# Designing a minibinder against a Bizionia paragorgiae prophage protein

The target is a prophage protein from Bizionia paragorgiae, or possibly one domain of it. Its site combines a helical stretch with a neighbouring loop and strands, and the binder is a 74-residue protein with three helices.

Target sequence: MSNLNRKQALVPKMYCRFFGHQYQVSKQVTEFVYEYKCCKCKKEVTTNSKGGLTELTTQSREINAVLEHIHYRRQLKIKGAPIAE

Starting binder: QSKKKFAKLWDKKDKKELKADLKKLEKIKNRIKKEKEASGSSDEIDDLIELLEKNIKVLKQFLQEIIEAEEEEG

Predicted starting complex, target first:
């Protein structure tokens, strides 16, 4: 028990294998599509078509880049940049 | 007033860029469909195709709304 209570970092990939990933939002691509990164092992995932998570691959990055460009320009046109007032 | 603002937001250059983005999504979809034919289906590949089809449909509908708004103001 004492070894588990130490503040020593586990090897990130081994930690996630035993305890699961801790995903944080890294980017909002659209209203419904996000990219996430595990705060431990840095694995990246994205929203799939069913609202779950799937690995962020070269193909999904390419798709998300186009969707992000469309979404960003829509937001600038319709709402103005929400911050750029 | 808001119809004029909507049409003014989406000029010819903006429509051209949206159409270019639509073509990019369609090209990516076609590439992934060829990969599916070559490697067989998987949940990941089917999900990417479904995501693309949904977004292409929405974008086409959006472009049509822009075109119709311009015609109503013309």
């Amino acid at each position: 028990m004492s070894n588990l209570n130490r503040k020593q970092a586990l090897v990130p990939k081994m930690y996630c294998r035993f305890f699961g990933h801790q995903y944080q939002v890294s980017k909002q691509v659209t209203e419904f599509v996000y990219e996430y990164k595990c705060c431990k092992c840095k694995k990246e995932v994205t929203t799939n078509s069913k609202g779950g998570l799937t690995e962020l691959t070269t193909q999904s990055r390419e798709i998300n880049a186009v969707l992000e460009h469309i979404h960003y320009r829509r937001q600038l046109k319709i709402k103005g940049a929400p911050i750029a007032e | 007033q808001s119809k004029k603002k909507f049409a003014k937001l989406w000029d010819k250059k903006d429509k051209k860029e949206l159409k270019a983005d639509l073509k990019k999504l369609e090209k990516i979809k076609n590439r992934i469909k060829k990969e599916k034919e070559a490697s067989g289906s998987s949940d990941e590949i089917d999900d990417l195709i479904e995501l693309l089809e949904k977004n292409i449909k929405v974008l086409k509908q959006f472009l049509q709304e822009i075109i119709e708004a311009e015609e109503e103001e013309g």

All structures and binding effects described here are predicted by computation, and none has been measured. Each round mutates the parent, the highest-ranking binder up to that point, and is compared with it.

## Binder helices 2 and 3

Round 1. What does K33->L, in helix 2, do?

Result: The mutation is predicted to be neutral, and the parent stays. Neither lysine nor leucine keeps in touch with the target, so losing the charge probably matters little.

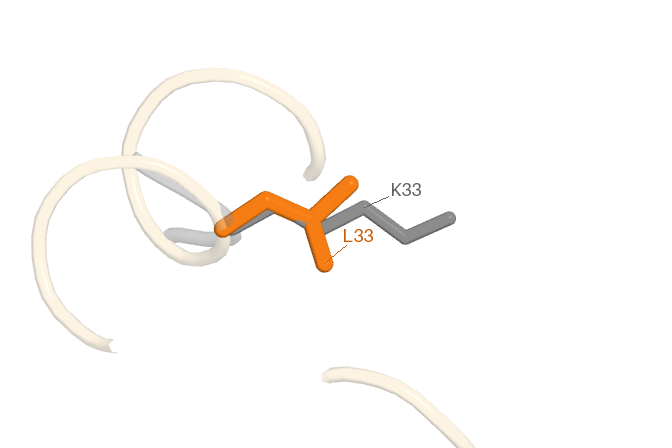
K33->L, with no target residue near enough to draw; close-ups show old side chains in gray, new ones in orange and target residues in blue. The close-ups each come from a single predicted structure, whose polar contacts are dashed; the text counts only contacts that most of the models share.

Round 2. How does L51->F, in helix 3, fare?

Result: It ranks far higher and becomes the parent. Leucine meets only target S49, whereas phenylalanine also reaches V33, N48, I63 and L67. The broad ring seems to fill a partly hydrophobic space between the target's loop and helix. Elsewhere, binder F6 gains contact with target I78, and binder L18 with target I70.

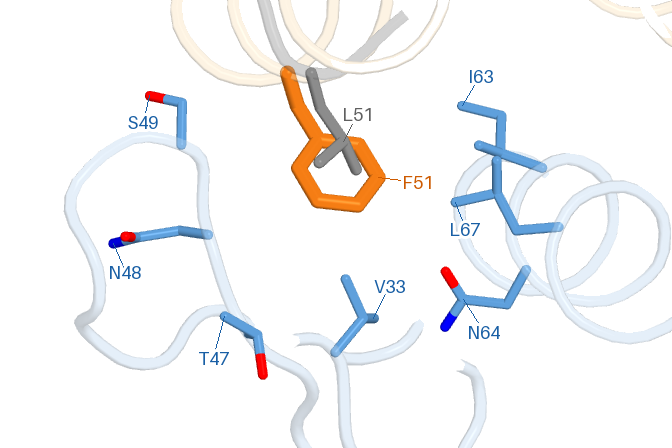
L51->F among target V33, N48, S49, I63 and L67.

## Facing the target from I70 to I78

Round 3. What follows from F62->P, in helix 3?

Result: This design ranks lower and is dropped. Phenylalanine lies against target R74, and proline loses that contact. Binder W10 also leaves R74, and binder F6 leaves target I78. Proline lacks a backbone NH and may disturb the helix as well as removing the ring.

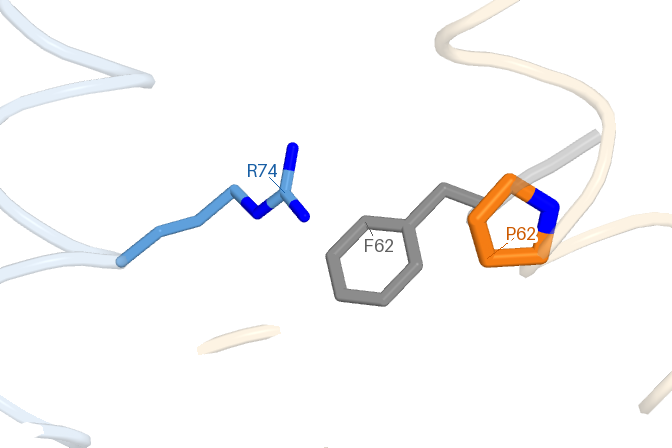
F62->P beside target R74.

Round 4. What is the effect of F6->E, in helix 1?

Result: The mutation is predicted to be beneficial and is carried forward. Like phenylalanine, glutamate touches target R74 and I78, but it adds a salt bridge to R74. An acid plausibly suits this positively charged region. Binder W10 also gains contact with target R73.

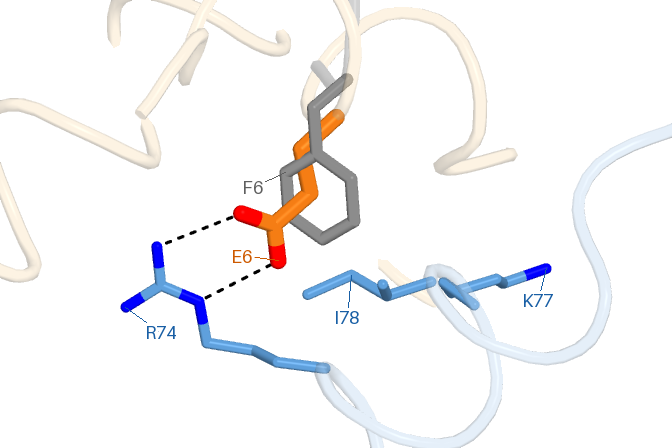
F6->E near target R74, K77 and I78.

Round 5. How does L59->V, in helix 3, compare?

Result: The ranking is about the same, so leucine remains. Both side chains rest against target I70, which suggests that the smaller hydrophobic group is enough.

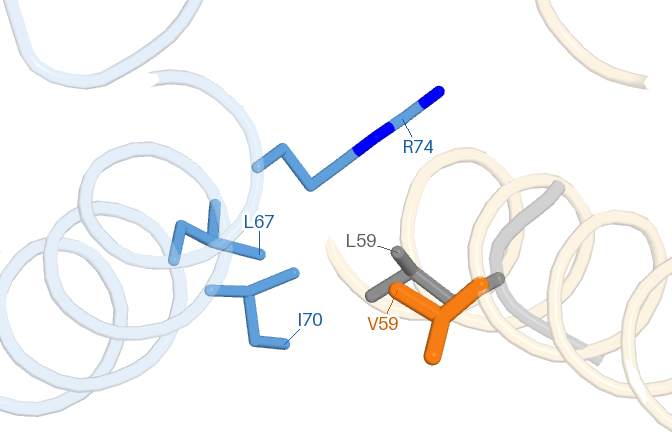
L59->V near target L67, I70 and R74.

## The target's S49 loop and the helix beside it

Round 6. What happens with E6->K + D47->Q + N55->M, in helices 1 and 3?

Result: The set is predicted to be strongly deleterious and is discarded. Lysine at 6 loses both the bridge to target R74 and the contact with I78, possibly through charge repulsion. Binder D47 hydrogen-bonds to the side chain and backbone of target S49, whereas glutamine only grazes N48 and T54. Methionine at 55 keeps asparagine's contact with target L67, and binder W10 leaves target R73. The damage cannot be assigned to any one mutation.

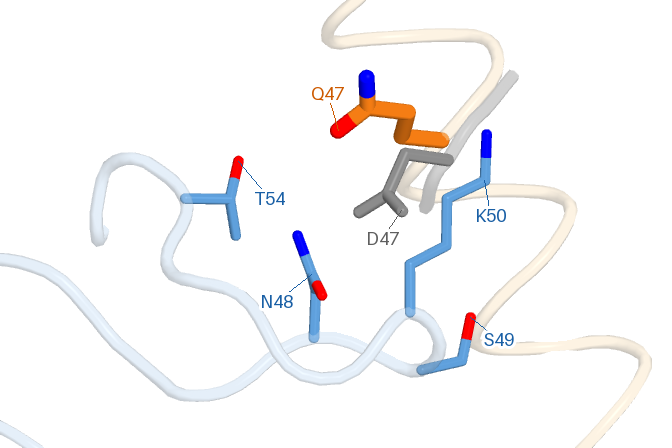
D47->Q near target N48, S49, K50 and T54.

Round 7. What does E50->V, in helix 3, do?

Result: A neutral effect is predicted, leaving the parent in place. Valine keeps the contact with target S49 but gives up glutamate's salt bridge to K50, while binder D47 settles against S49. That bridge appears dispensable.

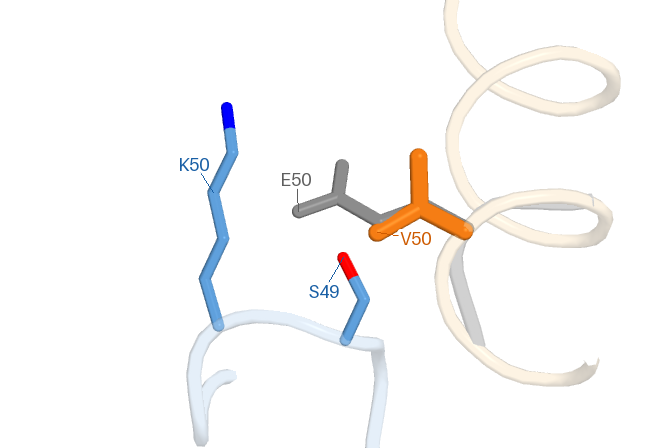
E50->V beside target S49 and K50.

Round 8. How does L18->I, in helix 2, fare?

Result: It ranks far lower and is not kept. Leucine touches target I70, but isoleucine does not. Binder L48 also loses target I63, and binder F62 loses target R74. Isoleucine branches closer to the backbone, and these distant losses suggest that its shape shifts how the binder's helices sit.

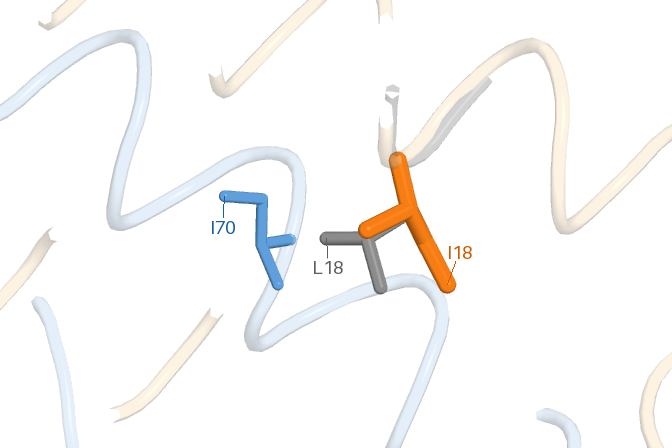
L18->I beside target I70.

Round 9. What is the effect of L25->M, in helix 2?

Result: The prediction is neutral, and the parent is unchanged. Methionine covers target V66 and L67 as leucine does, so either flexible hydrophobic side chain seems to suit this patch.

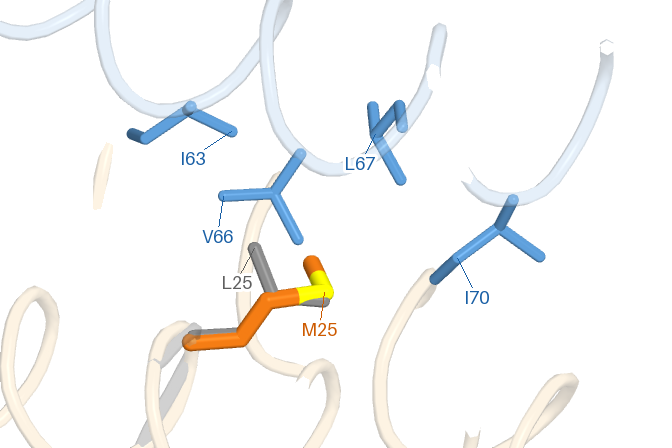
L25->M near target I63, V66, L67 and I70.

## Charged positions along the interface

Round 10. What follows from D14->N + D21->E + R31->L, all in helix 2?

Result: The design ranks far lower and is set aside. In the parent, D14 forms salt bridges with target R73 and K77, and R31 with target E62. Binder D21 touches target V66 and I70 and hydrogen-bonds to H69. The mutant cannot be placed reliably on the target, so its contacts are unknown. Removing both bridging charges is a plausible cause, but no mutation is isolated.

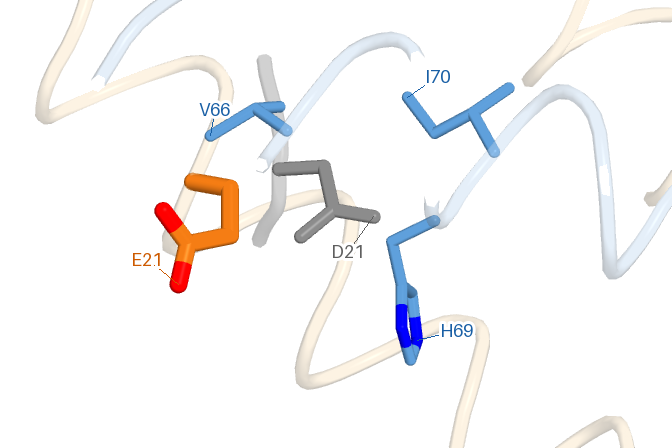
D21->E near target V66, H69 and I70.

Round 11. How does D14->Q + D47->T + E50->R, in helices 2 and 3, compare?

Result: Together these are predicted to be strongly deleterious, so the parent stands. Glutamine at 14 touches and hydrogen-bonds to target R73, replacing the bridges to R73 and K77. Threonine at 47 trades the hydrogen bonds to target S49 for contact with K50. Arginine at 50 loses target S49 and K50, perhaps repelled by the lysine.

Binder E6 also leaves target R74 and I78, and binder L9 loses a backbone hydrogen bond to target K77. New links from binder W10, D11 and E17 to target L76, K77 and H69, respectively, evidently do not compensate. Removing several acids probably weakens the charge match.

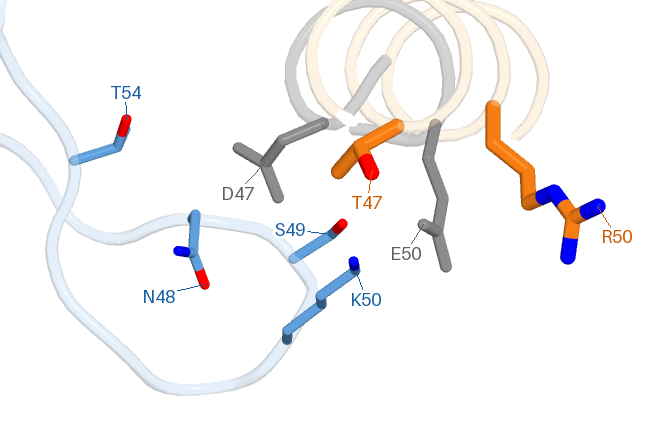
D47->T + E50->R near target N48, S49, K50 and T54.

Round 12. What happens with E44->N + D47->N + L52->M, all in helix 3?

Result: This combination ranks lower and is dropped. Asparagine at 44 removes a negative charge near target E55 and brushes T54, while methionine at 52 keeps the contact with target I63. Asparagine at 47, despite resembling aspartate, loses the hydrogen bonds to target S49 and only skims S49 and K50. Binder L48 leaves target Q59, and binder E50 loses its bridge to target K50. Position 47 is a likely contributor, though it never changes alone.

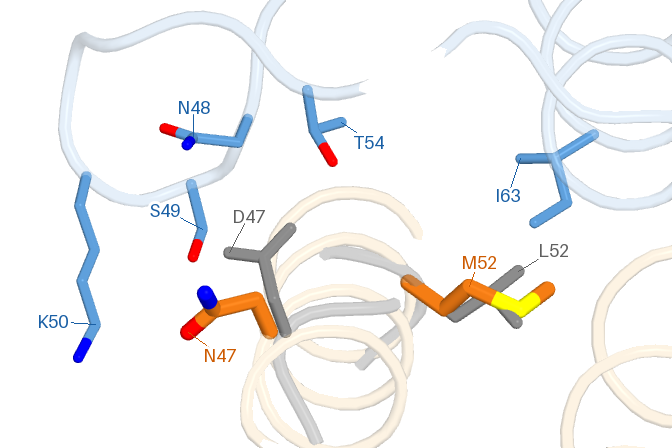
D47->N + L52->M near target N48, S49, K50, T54 and I63.

Round 13. What does E17->D, in helix 2, do?

Result: It is predicted to be neutral, and glutamate stays. The shorter acid still forms the salt bridge with target R73, so length seems unimportant here.

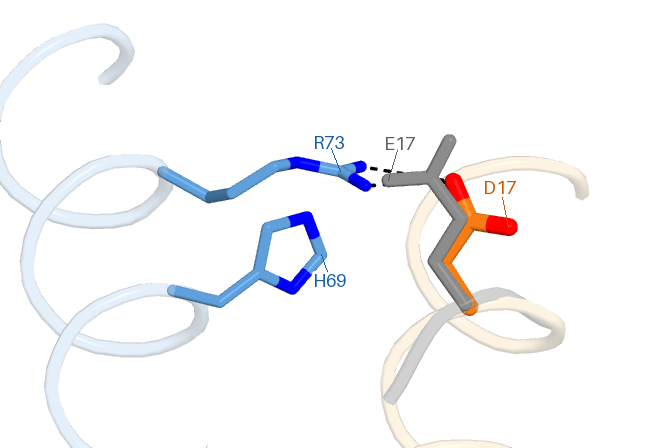
E17->D near target H69 and R73.

## The binder's helical faces and N-terminus

Round 14. How does F51->H, in helix 3, fare?

Result: Histidine ranks lower, so phenylalanine is retained. The new ring keeps target S49 but loses V33, N48, I63 and L67. With leucine also ranking below phenylalanine, the position appears to favor a side chain that is both broad and nonpolar.

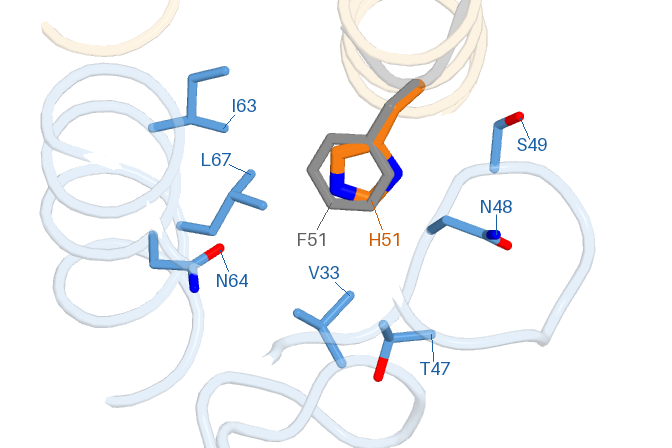
F51->H among target V33, N48, S49, I63 and L67.

Round 15. What is the effect of D21->F, in helix 2?

Result: The design ranks level with the parent and is not adopted. Phenylalanine still touches target V66 and I70, and lies against H69 instead of hydrogen-bonding to it. Binder L18 loses target I70, so gains and losses may cancel.

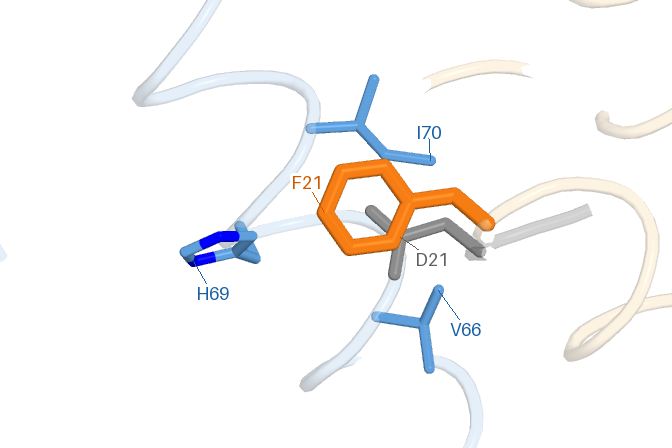
D21->F near target V66, H69 and I70.

Round 16. What follows from Q1->S + K3->L + K54->Q, at the N-terminus and in helices 1 and 3?

Result: The design ranks higher and becomes the parent. Position 1 stays clear of the target, position 3 grazes target R74 either way, and glutamine at 54 keeps lysine's hydrogen bond to the backbone of target S49. The contacts do not explain the gain. Removing two lysines may help against a positively charged target, but no single mutation can take the credit.

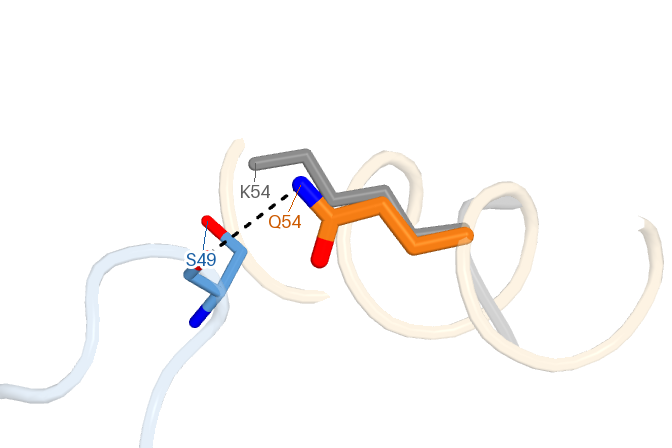
K54->Q beside target S49.

Round 17. How does E6->D + I32->L + E44->Q, with one mutation in each helix, compare?

Result: The set is predicted to be neutral, and the parent remains. Aspartate at 6 preserves the bridge to target R74 and the contact with I78, and leucine at 32 still meets target Q59. Glutamine at 44 removes the like charge near target E55 and lightly touches T54, E55 and T57. Binder L9 gains target I78 while binder L48 loses target I63, so small effects may offset each other.

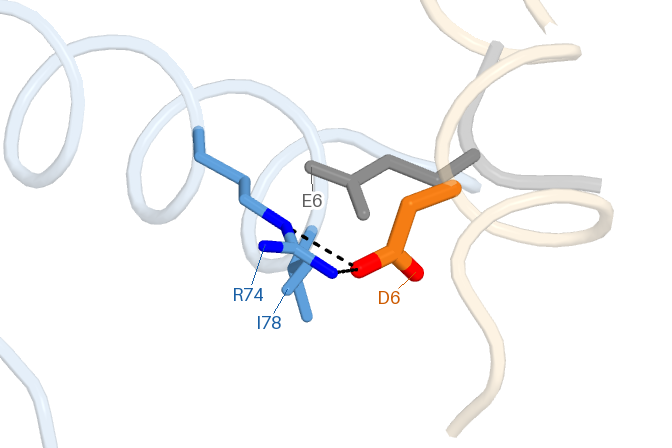
E6->D near target R74 and I78.

## What the target wants

The best design comes from round 16 and carries Q1->S + K3->L + F6->E + L51->F + K54->Q. It ranks far higher than the start, and its interface is predicted with confidence.

Final binder: SSLKKEAKLWDKKDKKELKADLKKLEKIKNRIKKEKEASGSSDEIDDLIEFLEQNIKVLKQFLQEIIEAEEEEG

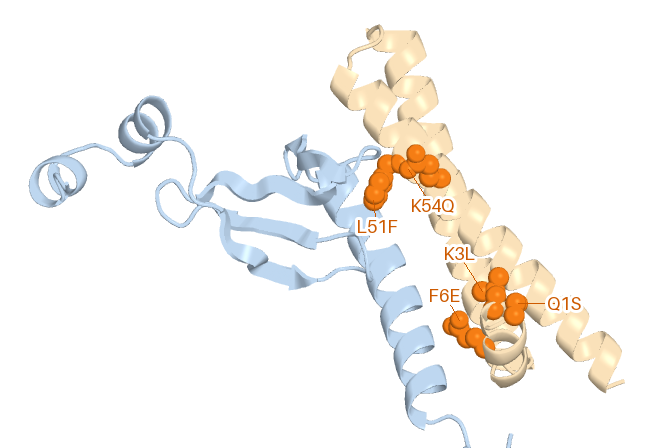
The final complex, with the target in pale blue, the binder in pale orange and side chains that differ from the start as orange spheres.

The predictions favor a hydrophobic centre with matched charges around it. The clearest preferences are phenylalanine at binder position 51, between the target's S49 loop and I63 and L67, and leucine at 18, against target I70. Binder L25, I28, L48, L52 and L59 cover the rest of that helical face, with methionine tolerated at 25 and valine at 59. Binder W10 and F62 lie against target R74.

Acids at binder positions 6, 14 and 17 complement target R73, R74 and K77, and either acid appears to serve at 6 and 17. Binder D47 holds target S49, and binder R31 pairs with target E62. The case for keeping D14, R31 and D47 rests on combined mutations, while positions 21, 33 and 50 each accept a hydrophobic replacement.

The predictions argue against isoleucine at 18, histidine at 51 and proline at 62. Less directly, they discourage positive charges at 6 and 50, where the binder faces the target's own basic residues.